A minibinder against Sphingobacterium nicotinamide-nucleotide amidase

A phenylalanine near the end of the last helix marks this site on Sphingobacterium nicotinamide-nucleotide amidase. It lies between hydrophobic strand residues and an aspartate-rich tail, facing a 68-residue minibinder. All structures and binding effects here are computed estimates, still to be tested by experiment.

Target sequence: MMEYIDTTTLDKVGQFLKDNQLKVFIGESMTGGFLGSVLSMQTDSGSYFLGGVTSYATSVKKSLLQVDDHSISYFTPESSEVTFEMLEGLKKLVEADVYVAITGMAFPDSSTEHQAEVGDIFIAICFSGIHMRKTLHCVDCDAAQIYITAVNHIIHELYRFTLDLDD

Starting binder: SLVTEEELEELKEQVKNAAENQKNKKEAINFLKAALIFLDDAEVEEDDKELVEEVKKIAKAFIKELKQ

Backbone model:
């Protein structure tokens, strides 16, 4: 189990983004700004990190990111489908080369219906117009472990862009 | 959900035209890399696995050509 943010890999991701003049814009829900904080604390992050939106409440997902109310009702807020719609909303706010959106379930909530279980993480990434969706489950994790797992997975997904894939 | 044959054929055309469709050589390489990552992760029917490998091969060849 990874107990800390993989800053070594993130530094490689940051260098790649900087060297290629690629800009990143993000949307968070569960992580509450944690992804943005991790990105912003890296050397030269200002060269690639544009910022992000924290749409923690469903009303903010609708008002800022134009997530469809029907989608929230049908899929519930923590879902691959709502996360994808968050990402599409980011595209309407800021022009960027890479978009990342994330939702997940860090705490039980019996007050409303949720399809997600505690430990579920939903990630959407768009790079060069190509969309990638990832679903993870963090087994027996507390909230901090879920946050770290989610952000490290995003780091590792972005790291794949740095690789020489033509061999 | 499964990536369909129609989606794979559409991606194949985009891969073939990356140099013409993208603003410059660097952006074409970025698109081709993104396509390769997408294809590595794609869940497809058994009958479509050969098409996935074909598109990956084309994308890899164009990256090499564009880097020269």
């Amino acid at each position: 189990m990874m107990e800390y943010i993989d800053t070594t890999t993130l530094d490689k991701v940051g260098q790649f983004l900087k060297d290629n003049q690629l800009k990143v814009f993000i949307g968070e829900s569960m992580t509450g700004g944690f992804l943005g904080s991790v990105l912003s604390m890296q050397t030269d992050s200002g060269s690639y990190f544009l910022g992000g939106v924290t749409s923690y409440a469903t009303s903010v997902k609708k008002s800022l990111l134009q997530v469809d109310d029907h989608s929230i009702s049908y899929f519930t807020p923590e879902s691959s489908e709502v996360t994808f719609e968050m990402l599409e909303g980011l595209k309407k706010l800021v022009e960027a080369d890479v978009y990342v959106a994330i939702t997940g379930m860090a705490f039980p909530d019996s007050s409303t219906e949720h399809q997600a279980e505690v430990g579920d993480i939903f990630i959407a990434i768009c790079f060069s117009g190509i969309h990638m969706r990832k679903t993870l489950h963090c087994v027996d994790c507390d909230a901090a472990q879920i946050y770290i797992t989610a952000v490290n997975h995003i780091i590792h997904e972005l790291y794949r862009f740095t690789l020489d894939l033509d061999d | 959900s499964l990536v369909t044959e129609e989606e794979l054929e559409e991606l194949k055309e985009q891969v073939k035209n990356a140099a013409e469709n993208q603003k410059n050589k660097k952006e074409a390489i970025n698109f081709l890399k993104a396509a390769l990552i997408f294809l590595d992760d794609a869940e497809v029917e058994e009958d479509d696995k050969e098409l996935v490998e074909e598109v990956k091969k084309i994308a890899k060849a164009f990256i090499k050509e564009l880097k020269q």

That phenylalanine is the target's F161. The binder's second helix lies against it and the target's F127 and I130, while binder D41 forms salt bridges with target K134 and R160. The third helix meets the tail at target D164 and D166. Each design makes substitutions in the baseline, the best binder so far, which is initially the starting sequence.

The first design, K26I with A34S, is predicted to bind far more weakly than the baseline. In the second helix, K26 touches target N20 and hydrogen-bonds to Q21, while A34 rests on target F127 and I130. Isoleucine cannot make that bond, and serine brings a hydroxyl to a greasy surface. Either could hurt, but the variant has no reliable placement, so its contacts are unknown.

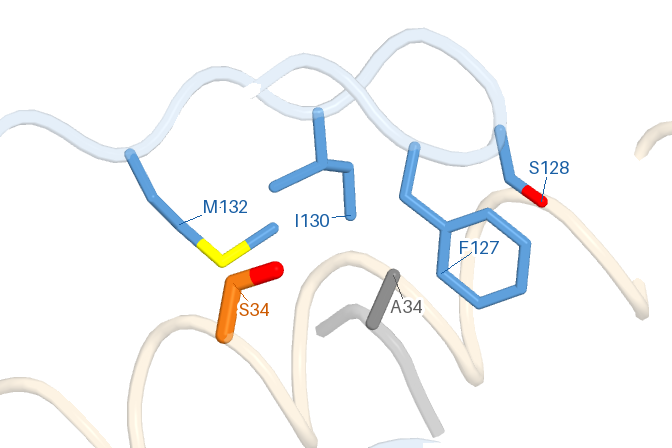
A34S overlaid on the baseline pose near target F127 and I130, with the old side chain gray, the new one orange and target residues blue. Each close-up shows one of several predicted models, with close polar atoms joined by dashes; the description keeps to bonds found in a majority of the models.

With N30E and I63L, predicted affinity falls sharply. N30 lies against target F127, and I63, in the third helix, against target D166. The complex becomes too uncertain to read, though a charge beside an aromatic ring seems a likelier problem than exchanging isoleucine for its isomer.

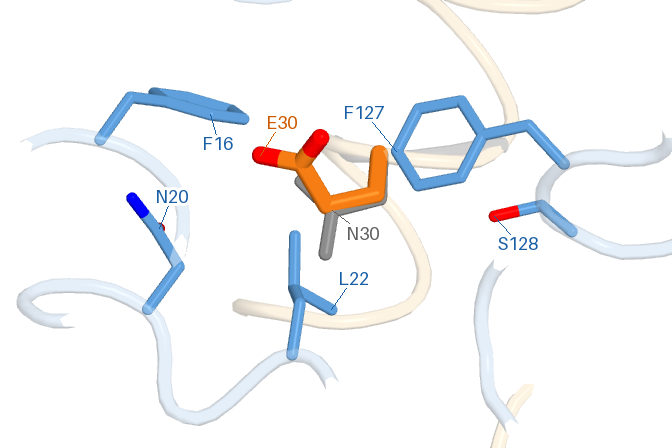
N30E overlaid on the baseline pose near target F16, L22 and F127.

Judged against the baseline, K26Y with N30D gives much poorer modelled binding. A ring replaces the lysine that reaches target Q21, and an acid again occupies the position facing F127. Without a dependable pose, I can only suspect that acids suit this nonpolar spot badly.

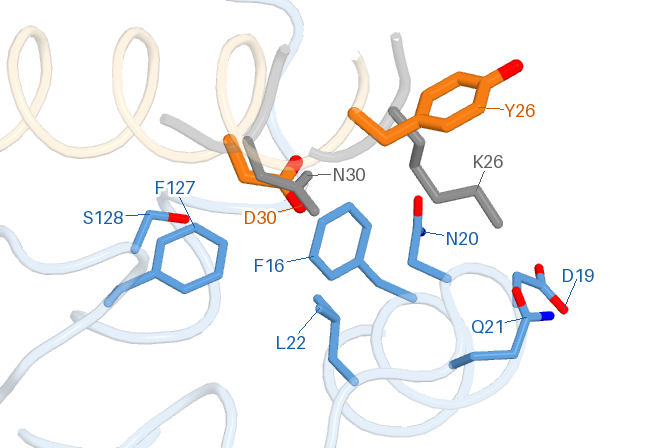
K26Y and N30D overlaid on the baseline pose near target N20, Q21 and F127.

Given K26E, I37H, F38M and K67S, we would expect greatly diminished binding. I37 normally nestles among target R160, F161 and L165, F38 covers I130, and K67 pairs with D164 and D166. The substitutions alter the hydrophobic center and remove positive charge at both edges, and no clear binding mode remains.

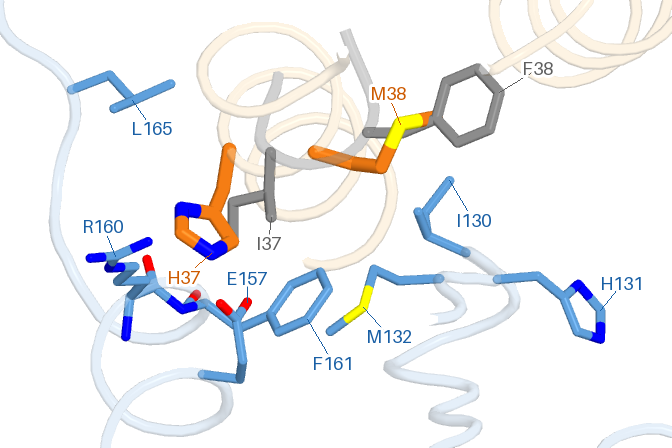
I37H and F38M with target I130, M132, R160 and F161.

For K33A, I37L, F38N and K67E, the prediction is a steep decline. Alanine cannot reproduce the hydrogen bonds from K33 to the backbone of target F161 and L163. Asparagine offers target I130 less nonpolar surface, and glutamate would face the acidic tail. With the placement uncertain, the conservative I37L cannot be judged separately.

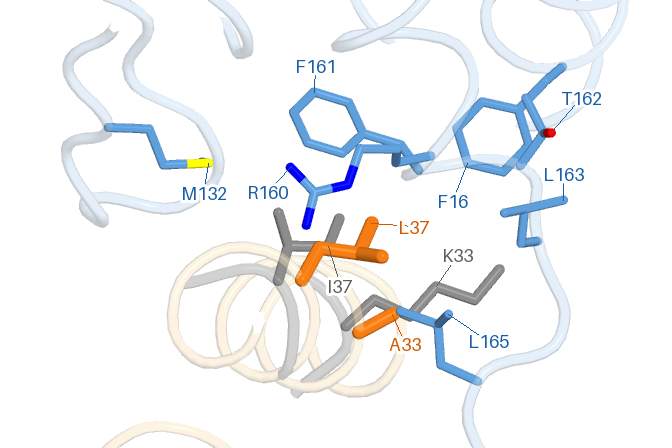
I37L and K33A overlaid on the baseline pose near target F161, L163 and L165.

As a result of F31Y, K33M, A34G and I37D, computed affinity drops heavily. F31 sits on target S128 and I130 and gains only a hydroxyl. The other substitutions remove the K33 amine, put helix-weakening glycine opposite target F127 and bring a charge toward F161. Any might explain why the binder finds no convincing position.

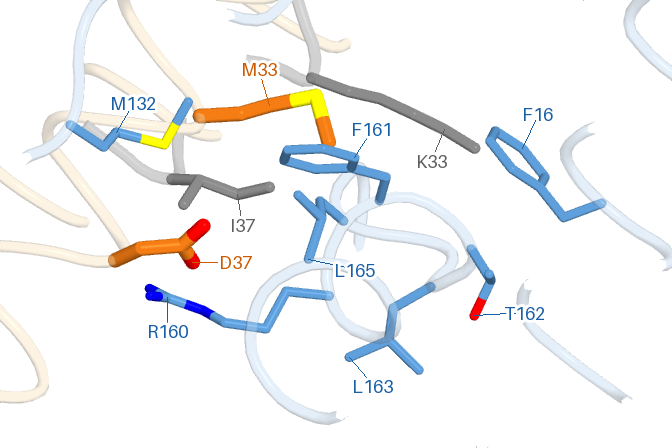
I37D and K33M overlaid on the baseline pose near target R160, F161 and L163.

Compared with the baseline, A34Q with D40E is predicted to bind much less well. D40 only grazes target R160 and keeps its charge as glutamate, whereas A34 fits directly against target F127 and I130. Crowding by glutamine is my guess, although there is no trustworthy pose to check.

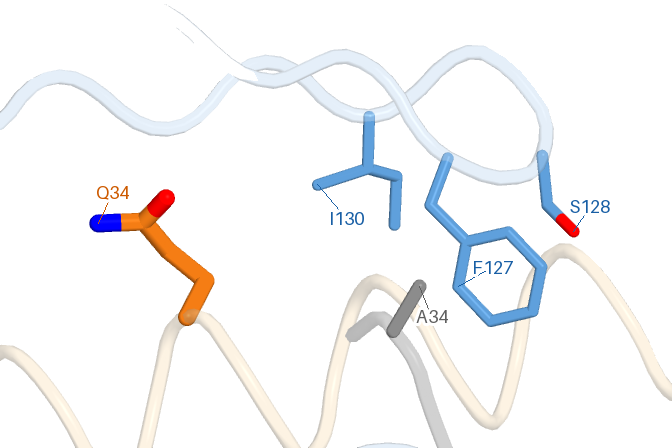
A34Q overlaid on the baseline pose near target F127, S128 and I130.

From K33Q and F38L, we would expect far weaker binding. Glutamine is shorter than the lysine that reaches the target backbone at F161 and L163, and leucine offers I130 less surface than phenylalanine. The arrangement is unresolved, and so is each substitution's share.

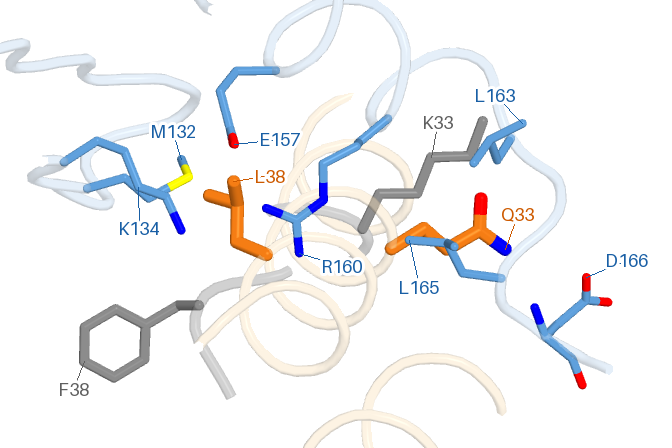
K33Q and F38L overlaid on the baseline pose near target M132, L163 and L165.

The prediction for A34Y with I63H is a large loss of affinity. Here the contacts are readable. Y34 gives up target I130, keeps F127 and reaches F16, S128 and F161, while H63 moves from D166 to L165. Meanwhile binder K26 loses target N20 and Q21, and N30 loses F127. The ring may gain its contacts by displacing that end of the helix.

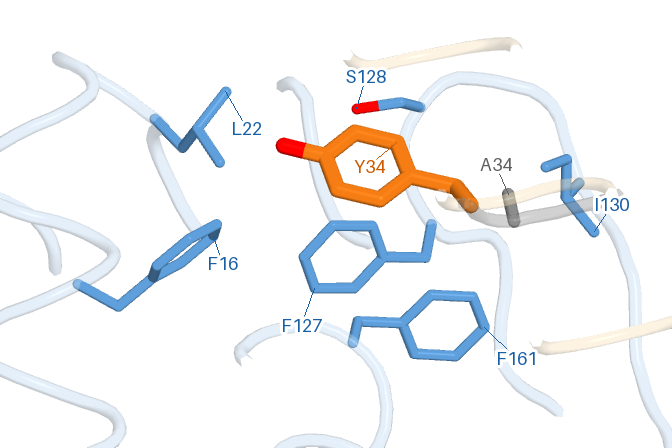
A34Y with target F16, F127, S128 and F161.

With I63R and K64R, modelled affinity decreases. Both original residues lean on target D166. R63 now forms a salt bridge with it, but R64 has no lasting partner. Binder D40 gains a bridge to target R160 and A59 touches L165, yet L36 and I37 both leave L165, and K26 loses its bond to Q21. The new ion pairs apparently do not repay those losses.

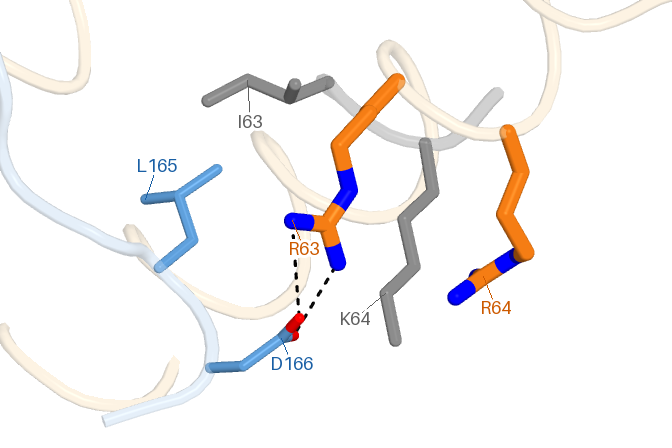
I63R and K64R with target L165 and D166, the old binder overlaid on the new pose.

Relative to the baseline, A35K with K60M greatly reduces predicted binding. A35 just brushes target I130, and K60 lies against D166. A long charged chain thus arrives beside a hydrophobic residue while a positive charge leaves the acidic tail. Both seem unfavorable, though the modelled complex is too doubtful to show how.

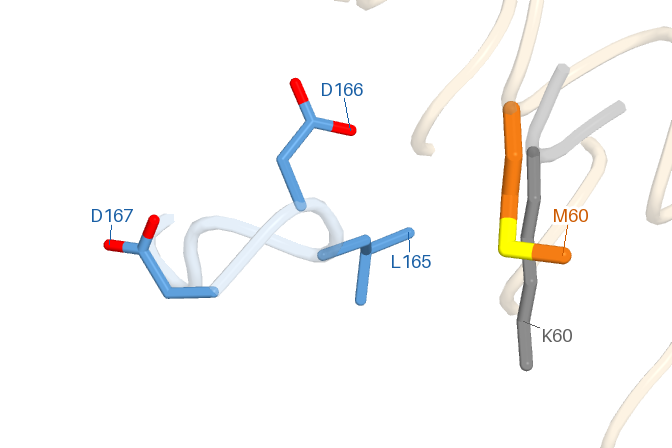
K60M with target L165, D166 and D167.

Given K26N and K64Y, expected binding is much diminished. Asparagine may be too short to reach target N20 and Q21 as K26 does, and tyrosine removes a positive charge beside target D166. No well-defined pose emerges to separate these possibilities.

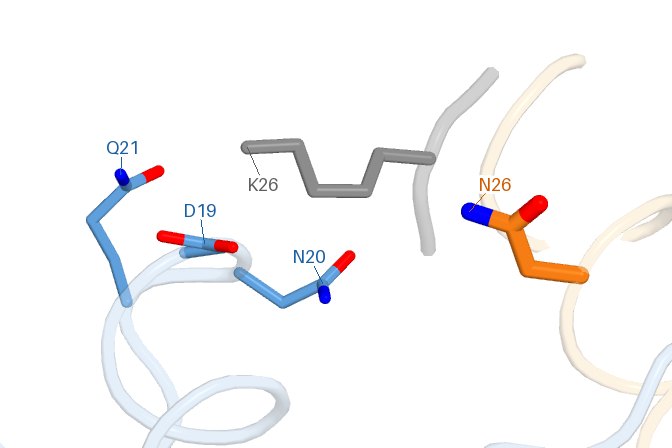
K26N overlaid on the baseline pose near target D19, N20 and Q21.

For N30L with A34Y, the computed result is a severe decline. Both positions face target F127 in the baseline, and the variant cannot be placed with assurance. Leucine seems chemically reasonable there, so I suspect the tyrosine, now seen in two poor designs, though never alone.

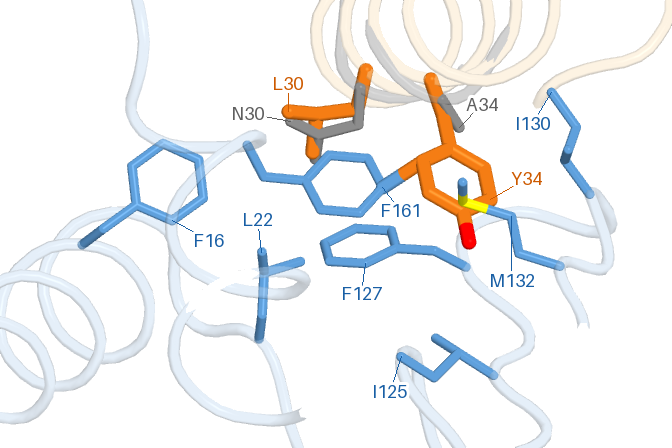
A34Y and N30L with target F16, L22, F127 and I130.

With N30Q, L36K, I63V and K64R, predicted affinity roughly holds. Q30 keeps target F127 and adds L22. K36 retains the contact L36 makes with target L165, presumably through its hydrocarbon stem. V63 shifts from D166 to L165, and R64 only skims D166 and D167. Binder I37 loses L165 and K60 loses D166, so gains and losses may cancel. The baseline remains the starting sequence.

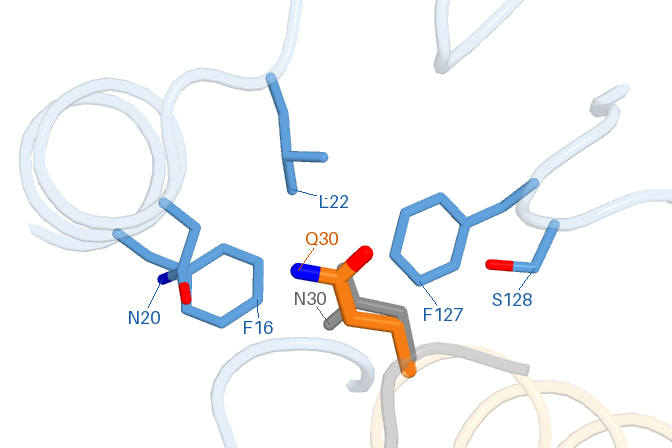
N30Q with target L22 and F127.

Judged against that baseline, K33R, A34P, L36D and K67L give far poorer modelled binding. Arginine keeps the charge at 33, but proline probably distorts the helix over target F127 and I130. Aspartate replaces a hydrophobic partner of target L165, and leucine cannot form salt bridges with D164 and D166. No credible pose results.

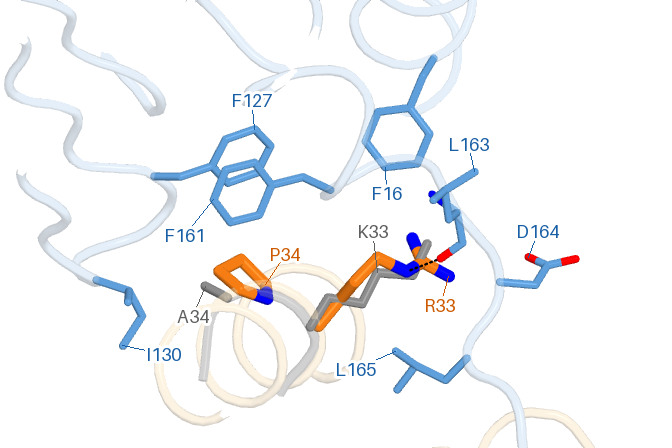
K33R and A34P with target F127, I130, F161 and L163.

Given E27R, N30I, I37L and D40Q, we would expect improved binding. E27 has no consistent partner, but R27 forms a salt bridge with target D97, hydrogen-bonds to the Q21 backbone and lies along L22. I30 leaves target F127 for F16, N20 and L22. L37 keeps R160, F161 and L165 and adds M132, while Q40 stays peripheral, grazing R160 and L165.

The neighbors adjust too. Binder K26 trades its bond to target Q21 for the D19 backbone, K33 loses the F161 backbone but pairs with D164, A34 gains F161, and F31 loses S128. Better charge matching and broader hydrophobic contact plausibly both help, though no substitution is isolated. All four enter the new baseline.

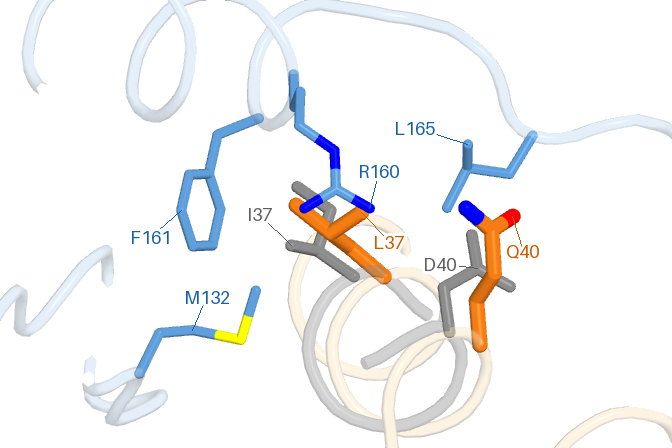
I37L and D40Q with target M132, R160, F161 and L165.

The prediction for K26R, R27V, A34P and L37N is a large decline from this baseline. K26R preserves the charge near target D19, but valine cannot replace the R27 bridge to D97. Proline interrupts the helix over target I130 and F161, and asparagine is a polar substitute for leucine against M132 and L165. The pose is too uncertain to assign blame.

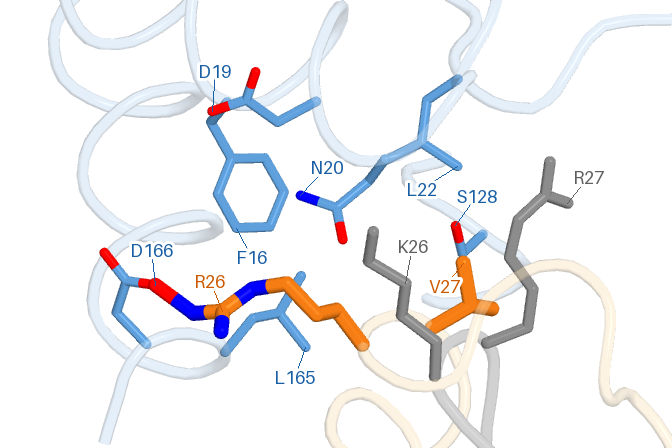
K26R and R27V with target D19, N20 and L22.

As a result of N24S and K33N, predicted affinity increases. Position 24, in a loop, makes no persistent target contact before or after. N33 exchanges the lysine's salt bridge with target D164 for a hydrogen bond to the L165 backbone. Binder K60 and I63 now rest on target D166, and K67 forms a salt bridge with it. The shorter side chain may let the tail settle against the third helix, although an indirect effect of S24 cannot be excluded. Both substitutions are kept.

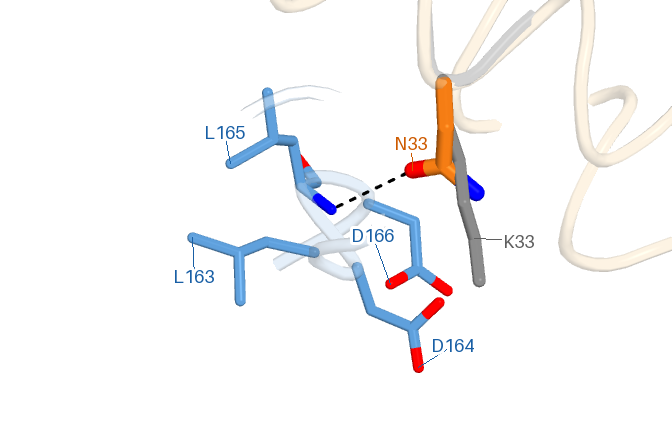
K33N with target D164, L165 and D166.

This is the best design overall, carrying N24S, E27R, N30I, K33N, I37L and D40Q. Its interface is confidently modelled, and it is predicted to bind far better than the start.

Final binder: SLVTEEELEELKEQVKNAAENQKSKKRAIIFLNAALLFLQDAEVEEDDKELVEEVKKIAKAFIKELKQ

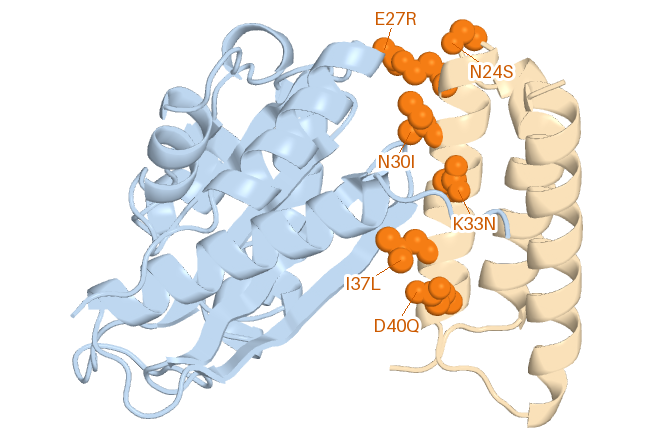
The final complex, with the target pale blue, the binder pale orange and side chains that differ from the start as orange spheres.

For this target, the predictions favor a hydrophobic helix face: binder I30 against target F16 and L22, F31 and F38 on I130, a small A34 against I130 and F161, L36 on L165, and L37 between M132, F161 and L165. Around it they favor matched polar groups. Binder K23 pairs with target E95, R27 with D97, D41 with K134 and R160, and K67 with D166, which K60 and I63 also touch. K26 lies against target N20, and N33 bonds to the L165 backbone.

They disfavor replacing A34 with anything tried here, acids at 30, polar residues at 37, and giving up K26, F38 or K67, although each warning rests on combined substitutions. An added salt bridge or larger ring appears to be a poor trade when it comes with losses elsewhere along the second helix.